# Side-chain replacements in a nanobody designed against a Halomonas CxxH/CxxC protein

The target was a CxxH/CxxC protein from Halomonas: MRPITLDLDPQGRRILSCACGTIEIARANDWQEFTIEALDHDLARVTCDRCDRQARLGLDVEPSPSPQPTW

The starting nanobody, numbered sequentially along its chain, was: QVQLVESGGALVQPGGSLRLSCAASGFISGIKVMRWYRQAPGKEREWVAGINLVRDTTSYEDSVKGRFTISRDDARNTVYLQMNSLKPEDTAVYYCAAPVRIRGRPGLDTTYWGQGTQVTVSS

The predicted pose of the binder on its target:
Amino acid sequence: MRPITLDLDPQGRRILSCACGTIEIARANDWQEFTIEALDHDLARVTCDRCDRQARLGLDVEPSPSPQPTW
Amino acid sequence: QVQLVESGGALVQPGGSLRLSCAASGFISGIKVMRWYRQAPGKEREWVAGINLVRDTTSYEDSVKGRFTISRDDARNTVYLQMNSLKPEDTAVYYCAAPVRIRGRPGLDTTYWGQGTQVTVSS
């Protein structure tokens, strides 16, 4: 069992839930309670900002058209 | 752009104490959490502790609970890791890390890392 899970509601909105009880429905593909880091184009490391539990989740994370400023 | 600088690592005997500092500079208004990691020789980097700067809450990996305490000094943009009752197993390079939301990419973060500070606990 992963400490953080991803679900979709009937409207296709993403829902992240942490074992600590934190639940968030994304707005405009944005998160207030979670850190999202791309590992690959459809794999992310997700961290709960309240308890620091972490999981690798299948999230469709598209790369930036202009990567970090140093690039 | 964010720079993180750790300091305070040293050689200490078992049972001793150290306080590590993580000073942040640059675009720091976007930092919502600060985390400590460590990496021992031949091992993978592992999470140690975190502080949520928005909620003012802390969390700890089980093996350090009761021995390590994370705290903050907002005036100095610095987070501390107080390490008490140090054991040889705590020997590692300690890194602080701060995720920052990527500008123009909602819901994606990049993590800035410090250079690390060496903690050696040796009998």
């Amino acid at each position: 069992m992963r400490p953080i899970t991803l679900d979709l509601d009937p409207q296709g909105r993403r829902i992240l839930s942490c074992a600590c009880g934190t639940i968030e429905i994304a707005r405009a593909n944005d998160w207030q309670e979670f850190t999202i880091e791309a590992l690959d184009h459809d794999l992310a490391r997700v961290t709960c900002d309240r308890c620091d539990r972490q999981a690798r989740l299948g999230l469709d994370v598209e790369p930036s058209p202009s990567p970090q400023p140093t690039w | 752009q964010v720079q993180l600088v750790e300091s305070g690592g040293a050689l200490v005997q078992p049972g001793g104490s150290l306080r590590l500092s993580c000073a942040a500079s640059g675009f720091i208004s976007g930092i919502k959490v600060m985390r400590w990691y460590r990496q021992a020789p031949g091992k993978e980097r592992e999470w140690v502790a975190g502080i949520n700067l928005v909620r003012d809450t802390t969390s700890y990996e089980d093996s350090v609970k009761g021995r390590f305490t994370i705290s903050r000094d907002d005036a100095r943009n610095t987070v501390y890791l107080q390490m008490n009752s140090l054991k040889p197993e705590d020997t590692a390079v300690y890194y602080c890390a701060a995720p920052v939301r990527i500008r123009g990419r909602p819901g994606l973060d990049t993590t800035y890392w410090g250079q690390g500070t060496q903690v050696t606990v040796s009998s």

Nothing was measured experimentally; all structures and effects on binding were predicted by computation.

## The CDRs and the target's acidic residues

The first variant, R35G/T57E/D109E, ranked far worse than the starting design and could not be placed confidently on the target. Binder Arg35, in CDR1, had formed salt bridges with target Asp49 and Asp52, which glycine cannot do. The replacements also added a charge at binder position 57, which had only grazed target Arg50, and lengthened binder Asp109 beside target Thr35. Losing the arginine was a plausible cause, though it was not tested alone.

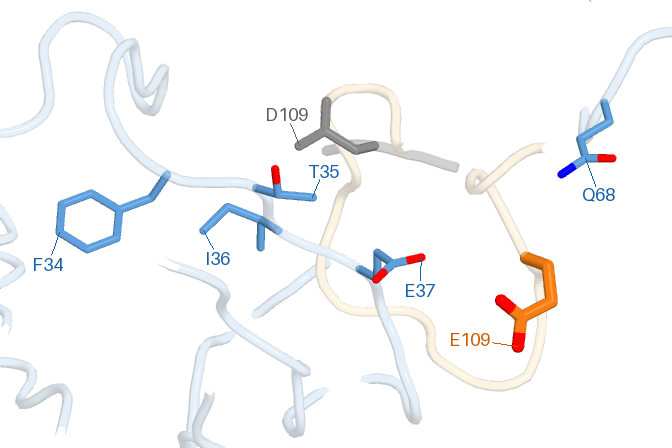
D109E, overlaid on the earlier pose near target Thr35, Ile36 and Glu37, with the old side chain gray, the new one orange and target residues blue. The close-ups each come from a single predicted structure, whose polar contacts are dashed; some don't hold up in repeat predictions, and the text doesn't count them.

R55K/R105S lowered predicted affinity. In CDR2, Arg55 had paired with target Glu33 while lying against the like-charged target Arg50, and in CDR3, Arg105 had rested on target Pro63. Lysine retains a positive charge, whereas serine gives up both charge and reach, but without a reliable model of the complex neither replacement could be blamed.

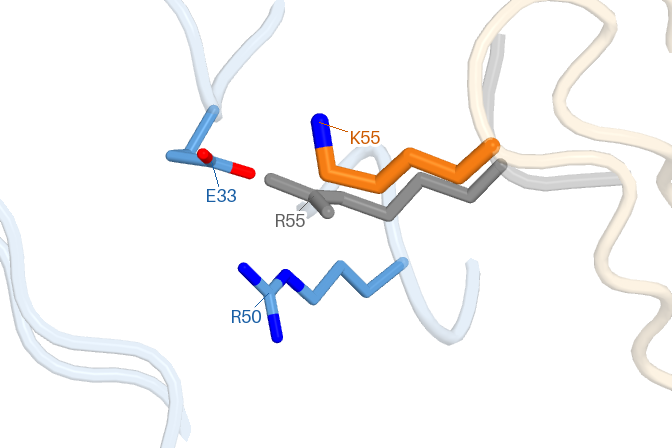
R55K beside target Glu33 and Arg50.

With S59T/R105K, predicted affinity was essentially unchanged, and the starting design remained the running best. Binder Thr59 preserved the serine's packing against target Cys51 and its hydrogen bond to target Asp52, though not its bond to the Cys51 backbone. Binder Lys105 merely brushed target Ser64 instead of lying on Pro63. These conservative replacements were tolerated together.

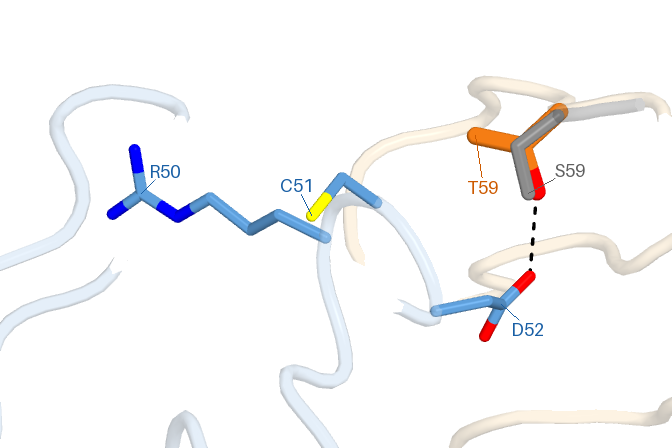
S59T among target Arg50, Cys51 and Asp52.

V33T/T111S was a much poorer predicted binder. Binder Val33 had lain against target Asp49, and binder Thr111 had hydrogen-bonded to target Glu37. No dependable binding mode emerged, and the earlier contacts did not explain so large a loss, since threonine matches valine in size and serine retains a hydroxyl.

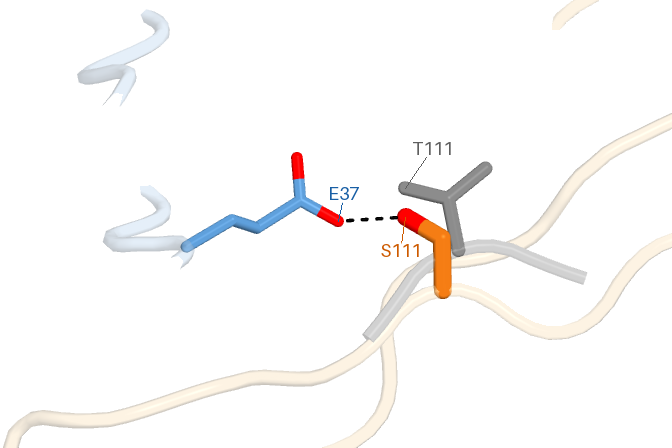
T111S next to target Glu37.

## CDR3 and its neighbours along the target strand

The modelled interface deteriorated sharply with D109Y/T110H. Binder Asp109 had sat against Thr35 in a target strand, with main-chain hydrogen bonding to the adjacent Ile36, while binder Thr110 had scarcely reached target Glu37. Neighbouring aromatic rings may have been hard to accommodate along this strand, although the variant's placement was too uncertain to show it.

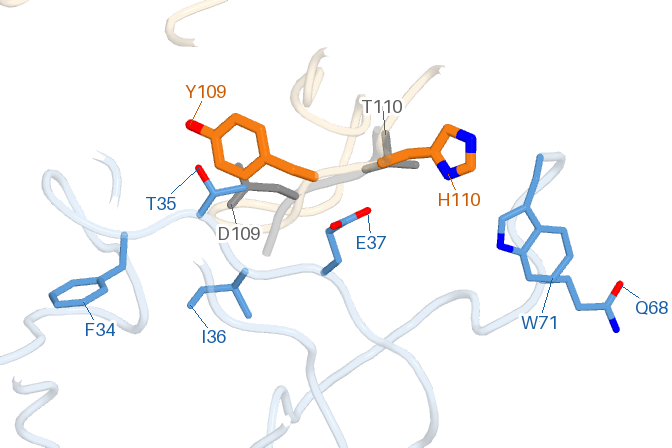
D109Y and T110H near target Phe34, Thr35, Ile36 and Glu37.

P99V/R105L/D109S also ranked far worse, leaving no well-defined complex. Binder Pro99 and Asp109 had both contacted target Thr35, and binder Arg105 had met target Pro63. The variant exchanged a rigid ring for a branched side chain and removed charges from CDR3, any of which might have altered how the loop approached the strand.

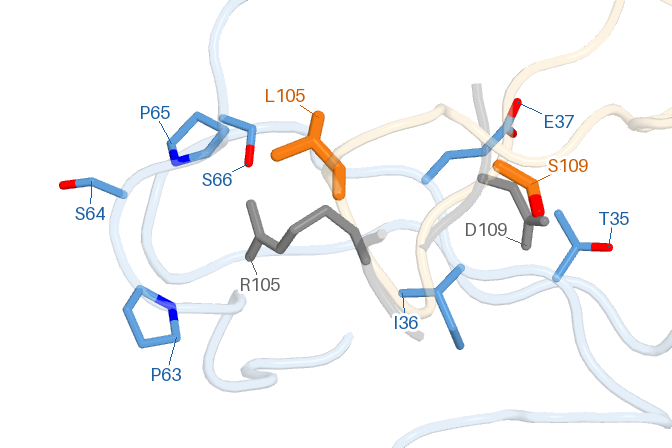
D109S and R105L with target Thr35, Ile36, Pro63 and Pro65.

Predicted affinity fell steeply for V33H/G107W/D109W. Binder Gly107 had used its backbone to hydrogen-bond with target Asn29 and Asp30, a close approach that is easier without a side chain. Tryptophan there, together with larger residues facing target Asp49 and Thr35, suggested crowding, but no trustworthy structure was available to locate a clash.

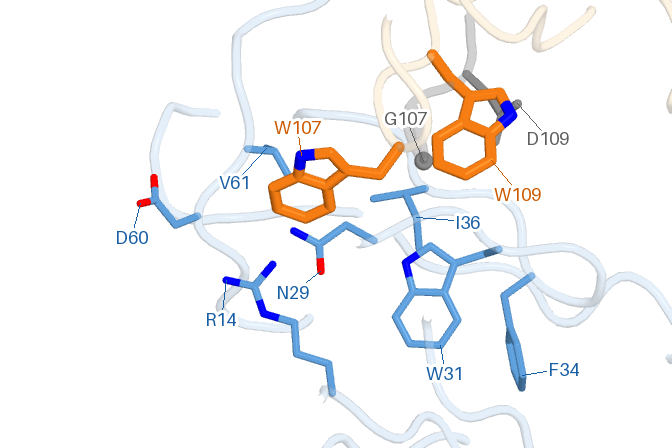
G107W and D109W near target Asn29, Trp31, Ile36 and Val61.

R55E/R105H ranked far below the running best, still the starting design, and its orientation on the target was unresolved. Reversing the charge at binder position 55 would turn the salt bridge with target Glu33 into a repulsion, perhaps outweighing any attraction to target Arg50. The shorter binder His105 may also have lost contact with target Pro63.

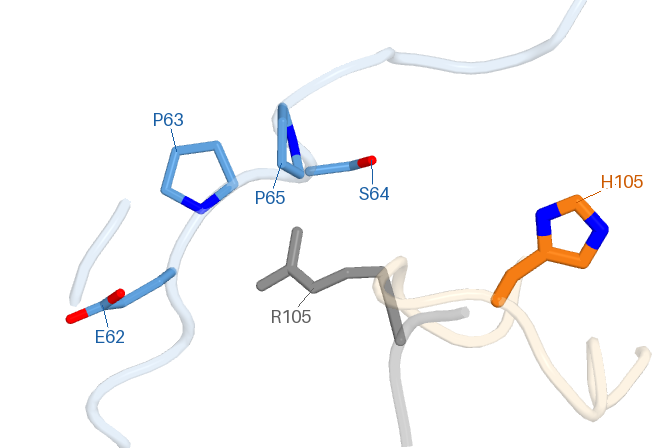
R105H, overlaid on the earlier pose, beside target Glu62, Pro63, Ser64 and Pro65.

## The surface around target Thr35 and Asp49

V33N/P99A greatly increased predicted affinity and became the running best. Where valine had simply touched target Asp49, binder Asn33 hydrogen-bonded to it, an amide being a more natural partner for a carboxylate than a hydrocarbon is. Binder Ala99 maintained the contact with target Thr35 through a smaller side chain.

The nanobody also shifted on the target. Framework Tyr37 gained packing and a hydrogen bond with target Asp52, and framework Trp47 came against target Arg50. In exchange, binder Lys32 lost its salt bridge to target Asp49, and binder Arg35 lost its bridge to target Asp52 and its contact with target Thr47. The gain may have reflected this whole rearrangement and could not be assigned to either replacement.

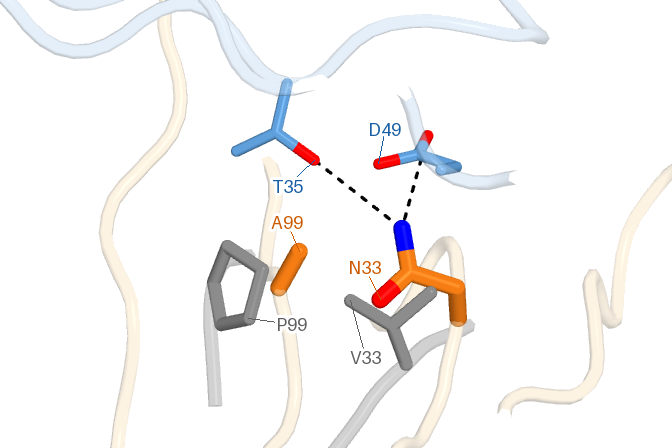
V33N and P99A with target Thr35 and Asp49.

On this new background, R35N/P106S was a far poorer predicted binder, with no settled position on the target. Binder Arg35 had still been paired with target Asp49, whereas binder Pro106 only skimmed target Asn29. The shorter, neutral asparagine could not reproduce a salt bridge, although removing proline might also have loosened CDR3.

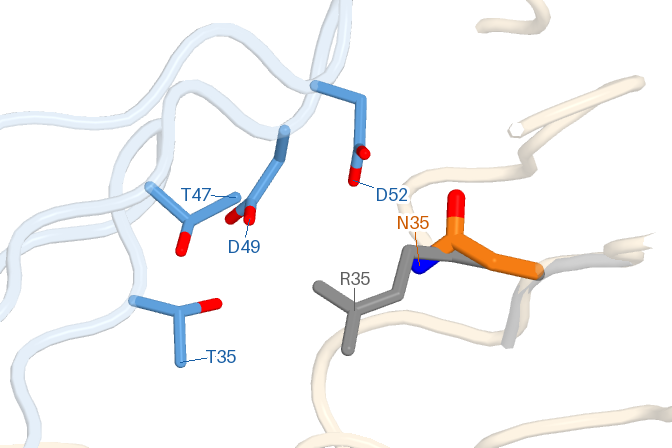
R35N, overlaid on the earlier pose, near target Thr47, Asp49 and Asp52.

R35L/P106Q likewise caused a large decrease in predicted affinity and gave no reliable complex. Leucine offered hydrophobic bulk but no charge to complement target Asp49. The results with glycine, asparagine and leucine were all consistent with a need for arginine at binder position 35, though each came with other replacements.

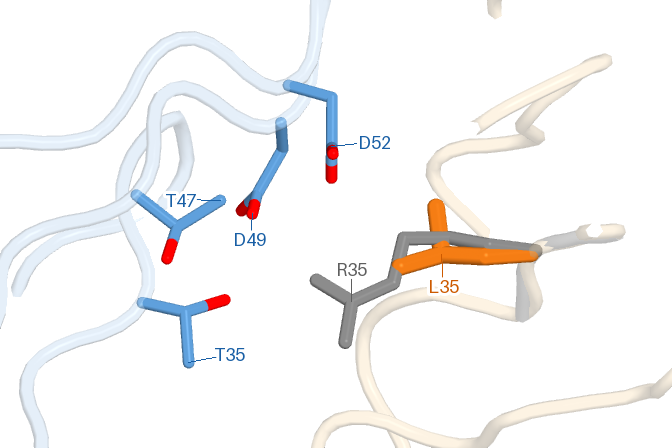
R35L, overlaid on the earlier pose, with target Thr35, Thr47, Asp49 and Asp52.

A99V/R105L/D109Q ranked much worse. In the running best, Arg105 had hydrogen-bonded to the backbone of target Glu62 and lain along target Pro63 and Pro65. A leucine side chain cannot donate that bond, and binder Val99 and Gln109 both added bulk near target Thr35. These explanations remained tentative because the binding geometry was uncertain.

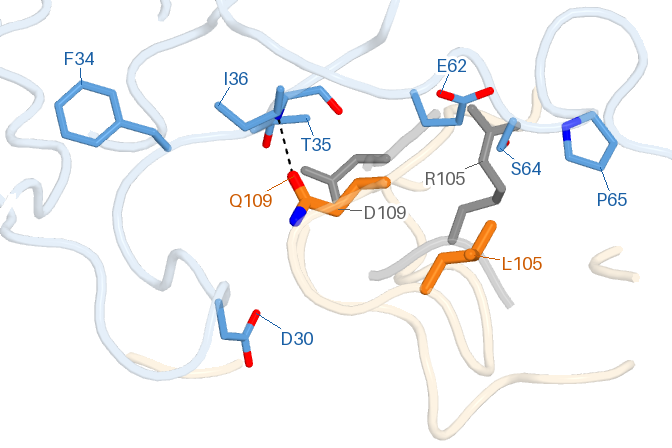
D109Q and R105L near target Thr35, Ile36, Glu62 and Pro65.

The modelled interface deteriorated with R101M/D109F. Binder Arg101 had formed a salt bridge with target Asp30, hydrogen-bonded to target Gln32 and touched target Trp71; methionine made no persistent contact. Binder Phe109 kept the packing on target Thr35 and the main-chain pairing with target Ile36, but lost the aspartate's additional bond to that backbone.

Elsewhere, binder Lys32 gained interactions with target Thr35 and Asp49, and binder Arg35 switched from target Asp49 to Asp52. Binder Trp47 and Ala99 drew away from target Arg50 and Thr35, respectively. The new contacts apparently did not compensate for those lost.

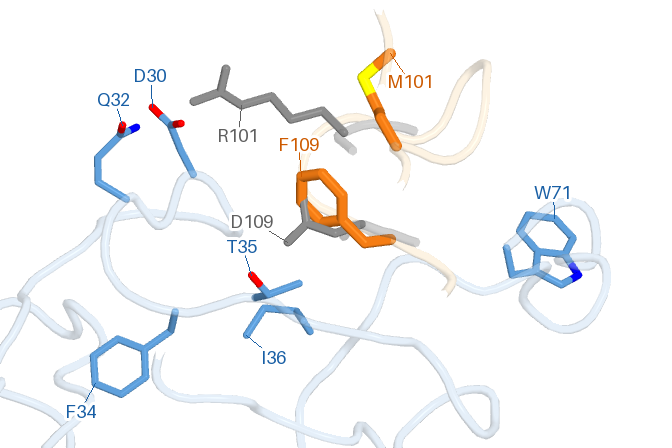
D109F and R101M with target Asp30, Gln32, Thr35, Ile36 and Trp71.

Predicted affinity was far lower for N33Y/R103L. Binder Tyr33 leaned on target Asp49 and bonded to its backbone, in place of the asparagine's bond to the side chain. Binder Leu103 lost the arginine's marginal contacts with target Gln68 and Trp71, and binder Arg101 no longer bonded to target Gln32. A compact donor at position 33 may have suited the carboxylate better than a large ring.

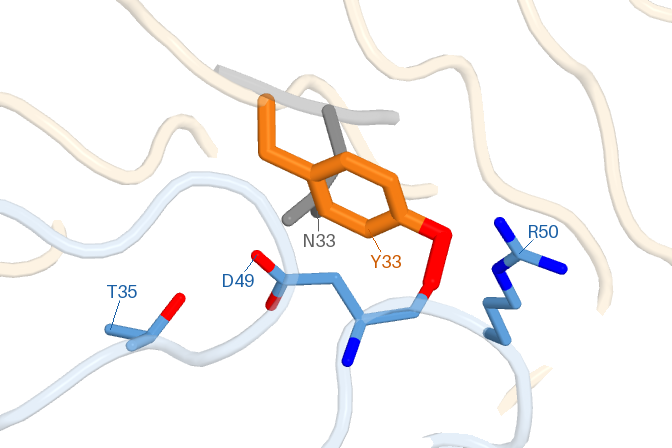
N33Y beside target Thr35, Asp49 and Arg50.

## CDR2 and CDR1 around target Trp31 to Phe34

V54I/R55K/S59N improved the modelled interface and was carried forward as the running best. Binder Ile54 packed against target Gln32, which the shorter valine had hardly reached. Binder Lys55 retained the packing on target Gln32 and Glu33 and the salt bridge to the latter, despite lying near the positive target Arg50. Binder Asn59 stayed against that arginine but lost the serine's bond to its backbone, and binder Arg101 lost its bond to target Gln32.

Closer packing by Ile54 was a plausible but unisolated source of the gain. R55K had earlier appeared in a poorer variant, so its own contribution remained unclear.

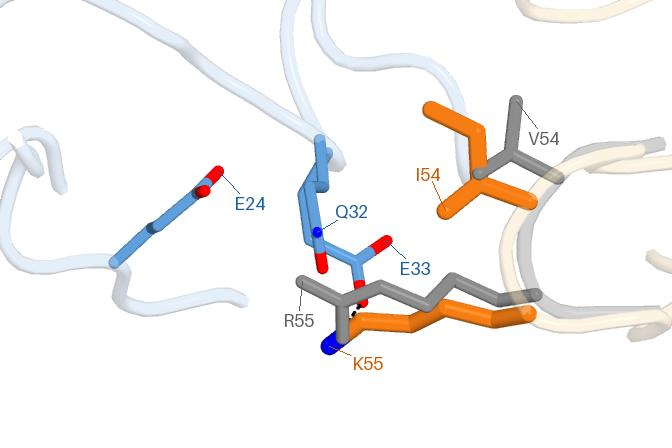
R55K and V54I near target Glu24, Gln32 and Glu33.

K32I/I54F/A99L ranked far worse than this running best and yielded no convincing placement. Binder Lys32 had hydrogen-bonded to the backbone of target Trp31 and Phe34, which an isoleucine side chain cannot do. Binder Phe54 and Leu99 may also have exceeded the space beside target Gln32 and Thr35.

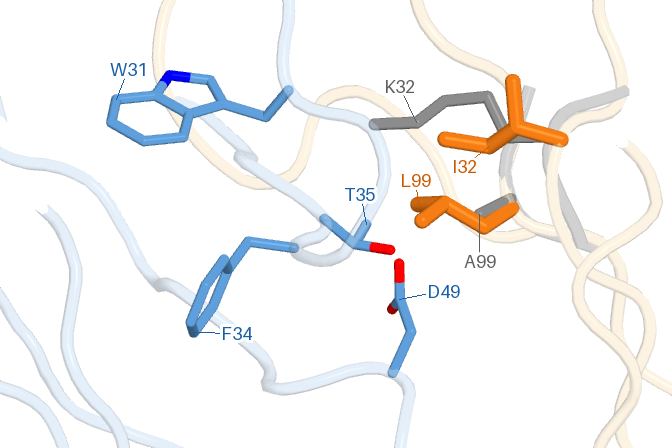
K32I and A99L, overlaid on the earlier pose, with target Trp31, Phe34, Thr35 and Asp49.

K32Y/R105H greatly decreased predicted affinity. Both replacements put a ring in place of a long, flexible, positive side chain that had reached the target backbone, Lys32 at target Trp31 and Phe34, and Arg105 at target Glu62. The rings may have been unable to reproduce those hydrogen bonds, though the complex was too poorly defined to confirm this.

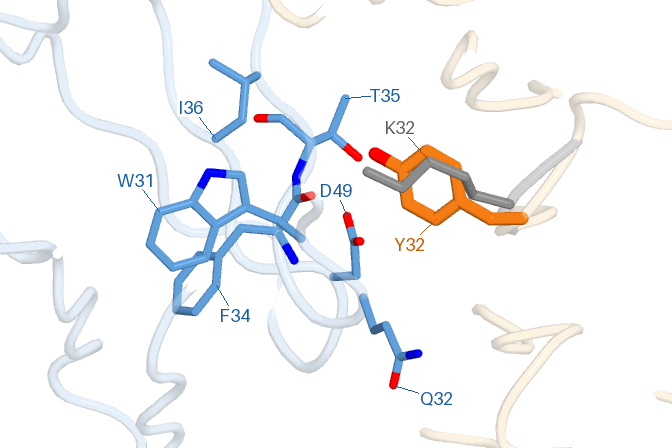
K32Y, overlaid on the earlier pose, near target Trp31, Gln32 and Phe34.

## The interface as a whole

The best design overall carried V33N/V54I/R55K/S59N/P99A, ranked far better than the start and had a confidently predicted interface: QVQLVESGGALVQPGGSLRLSCAASGFISGIKNMRWYRQAPGKEREWVAGINLIKDTTNYEDSVKGRFTISRDDARNTVYLQMNSLKPEDTAVYYCAAAVRIRGRPGLDTTYWGQGTQVTVSS

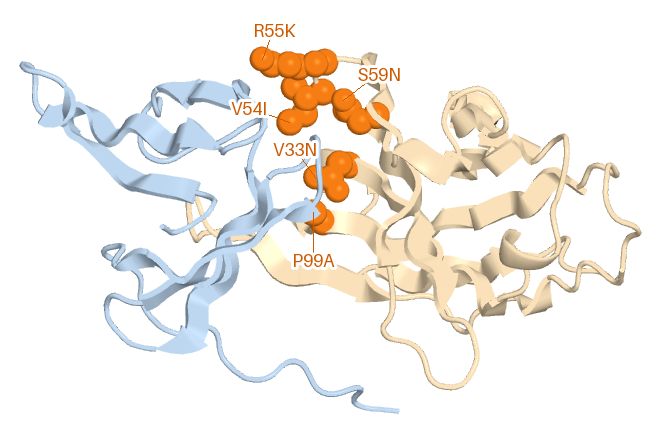
The whole final complex, with the target pale blue, the binder pale orange and side chains that differ from the start as orange spheres.

The predictions favored a binder that met the target's acidic residues with hydrogen-bond donors and positive charges. Binder Asn33 bonded to target Thr35 and Asp49, binder Arg35 paired with that same aspartate, and framework Tyr37 and Trp47 covered target Arg50 to Asp52. In CDR2, the favored combination was a medium-sized aliphatic residue at 54 against target Gln32, a positive one at 55 for target Glu33, and asparagine at 59 against target Arg50. Long, basic side chains at binder positions 32 and 105 reached the target backbone.

Along CDR3, the predictions favored a small residue at 99 against target Thr35, glycine at 107 beside target Asn29, and aspartate at 109 bonding to the backbone of target Ile36. Binder Thr111 supplied a hydroxyl for target Glu37, and binder Leu108, which was never varied, provided hydrophobic packing on target Ile36 and Val61.

Poorer predicted binders included those with aromatic rings at binder positions 32, 33 or 107, valine or leucine at 99, a negative charge at 55, or any tested replacement of Arg35 or Asp109. Because every variant combined replacements, these were patterns to avoid rather than established effects of single residues.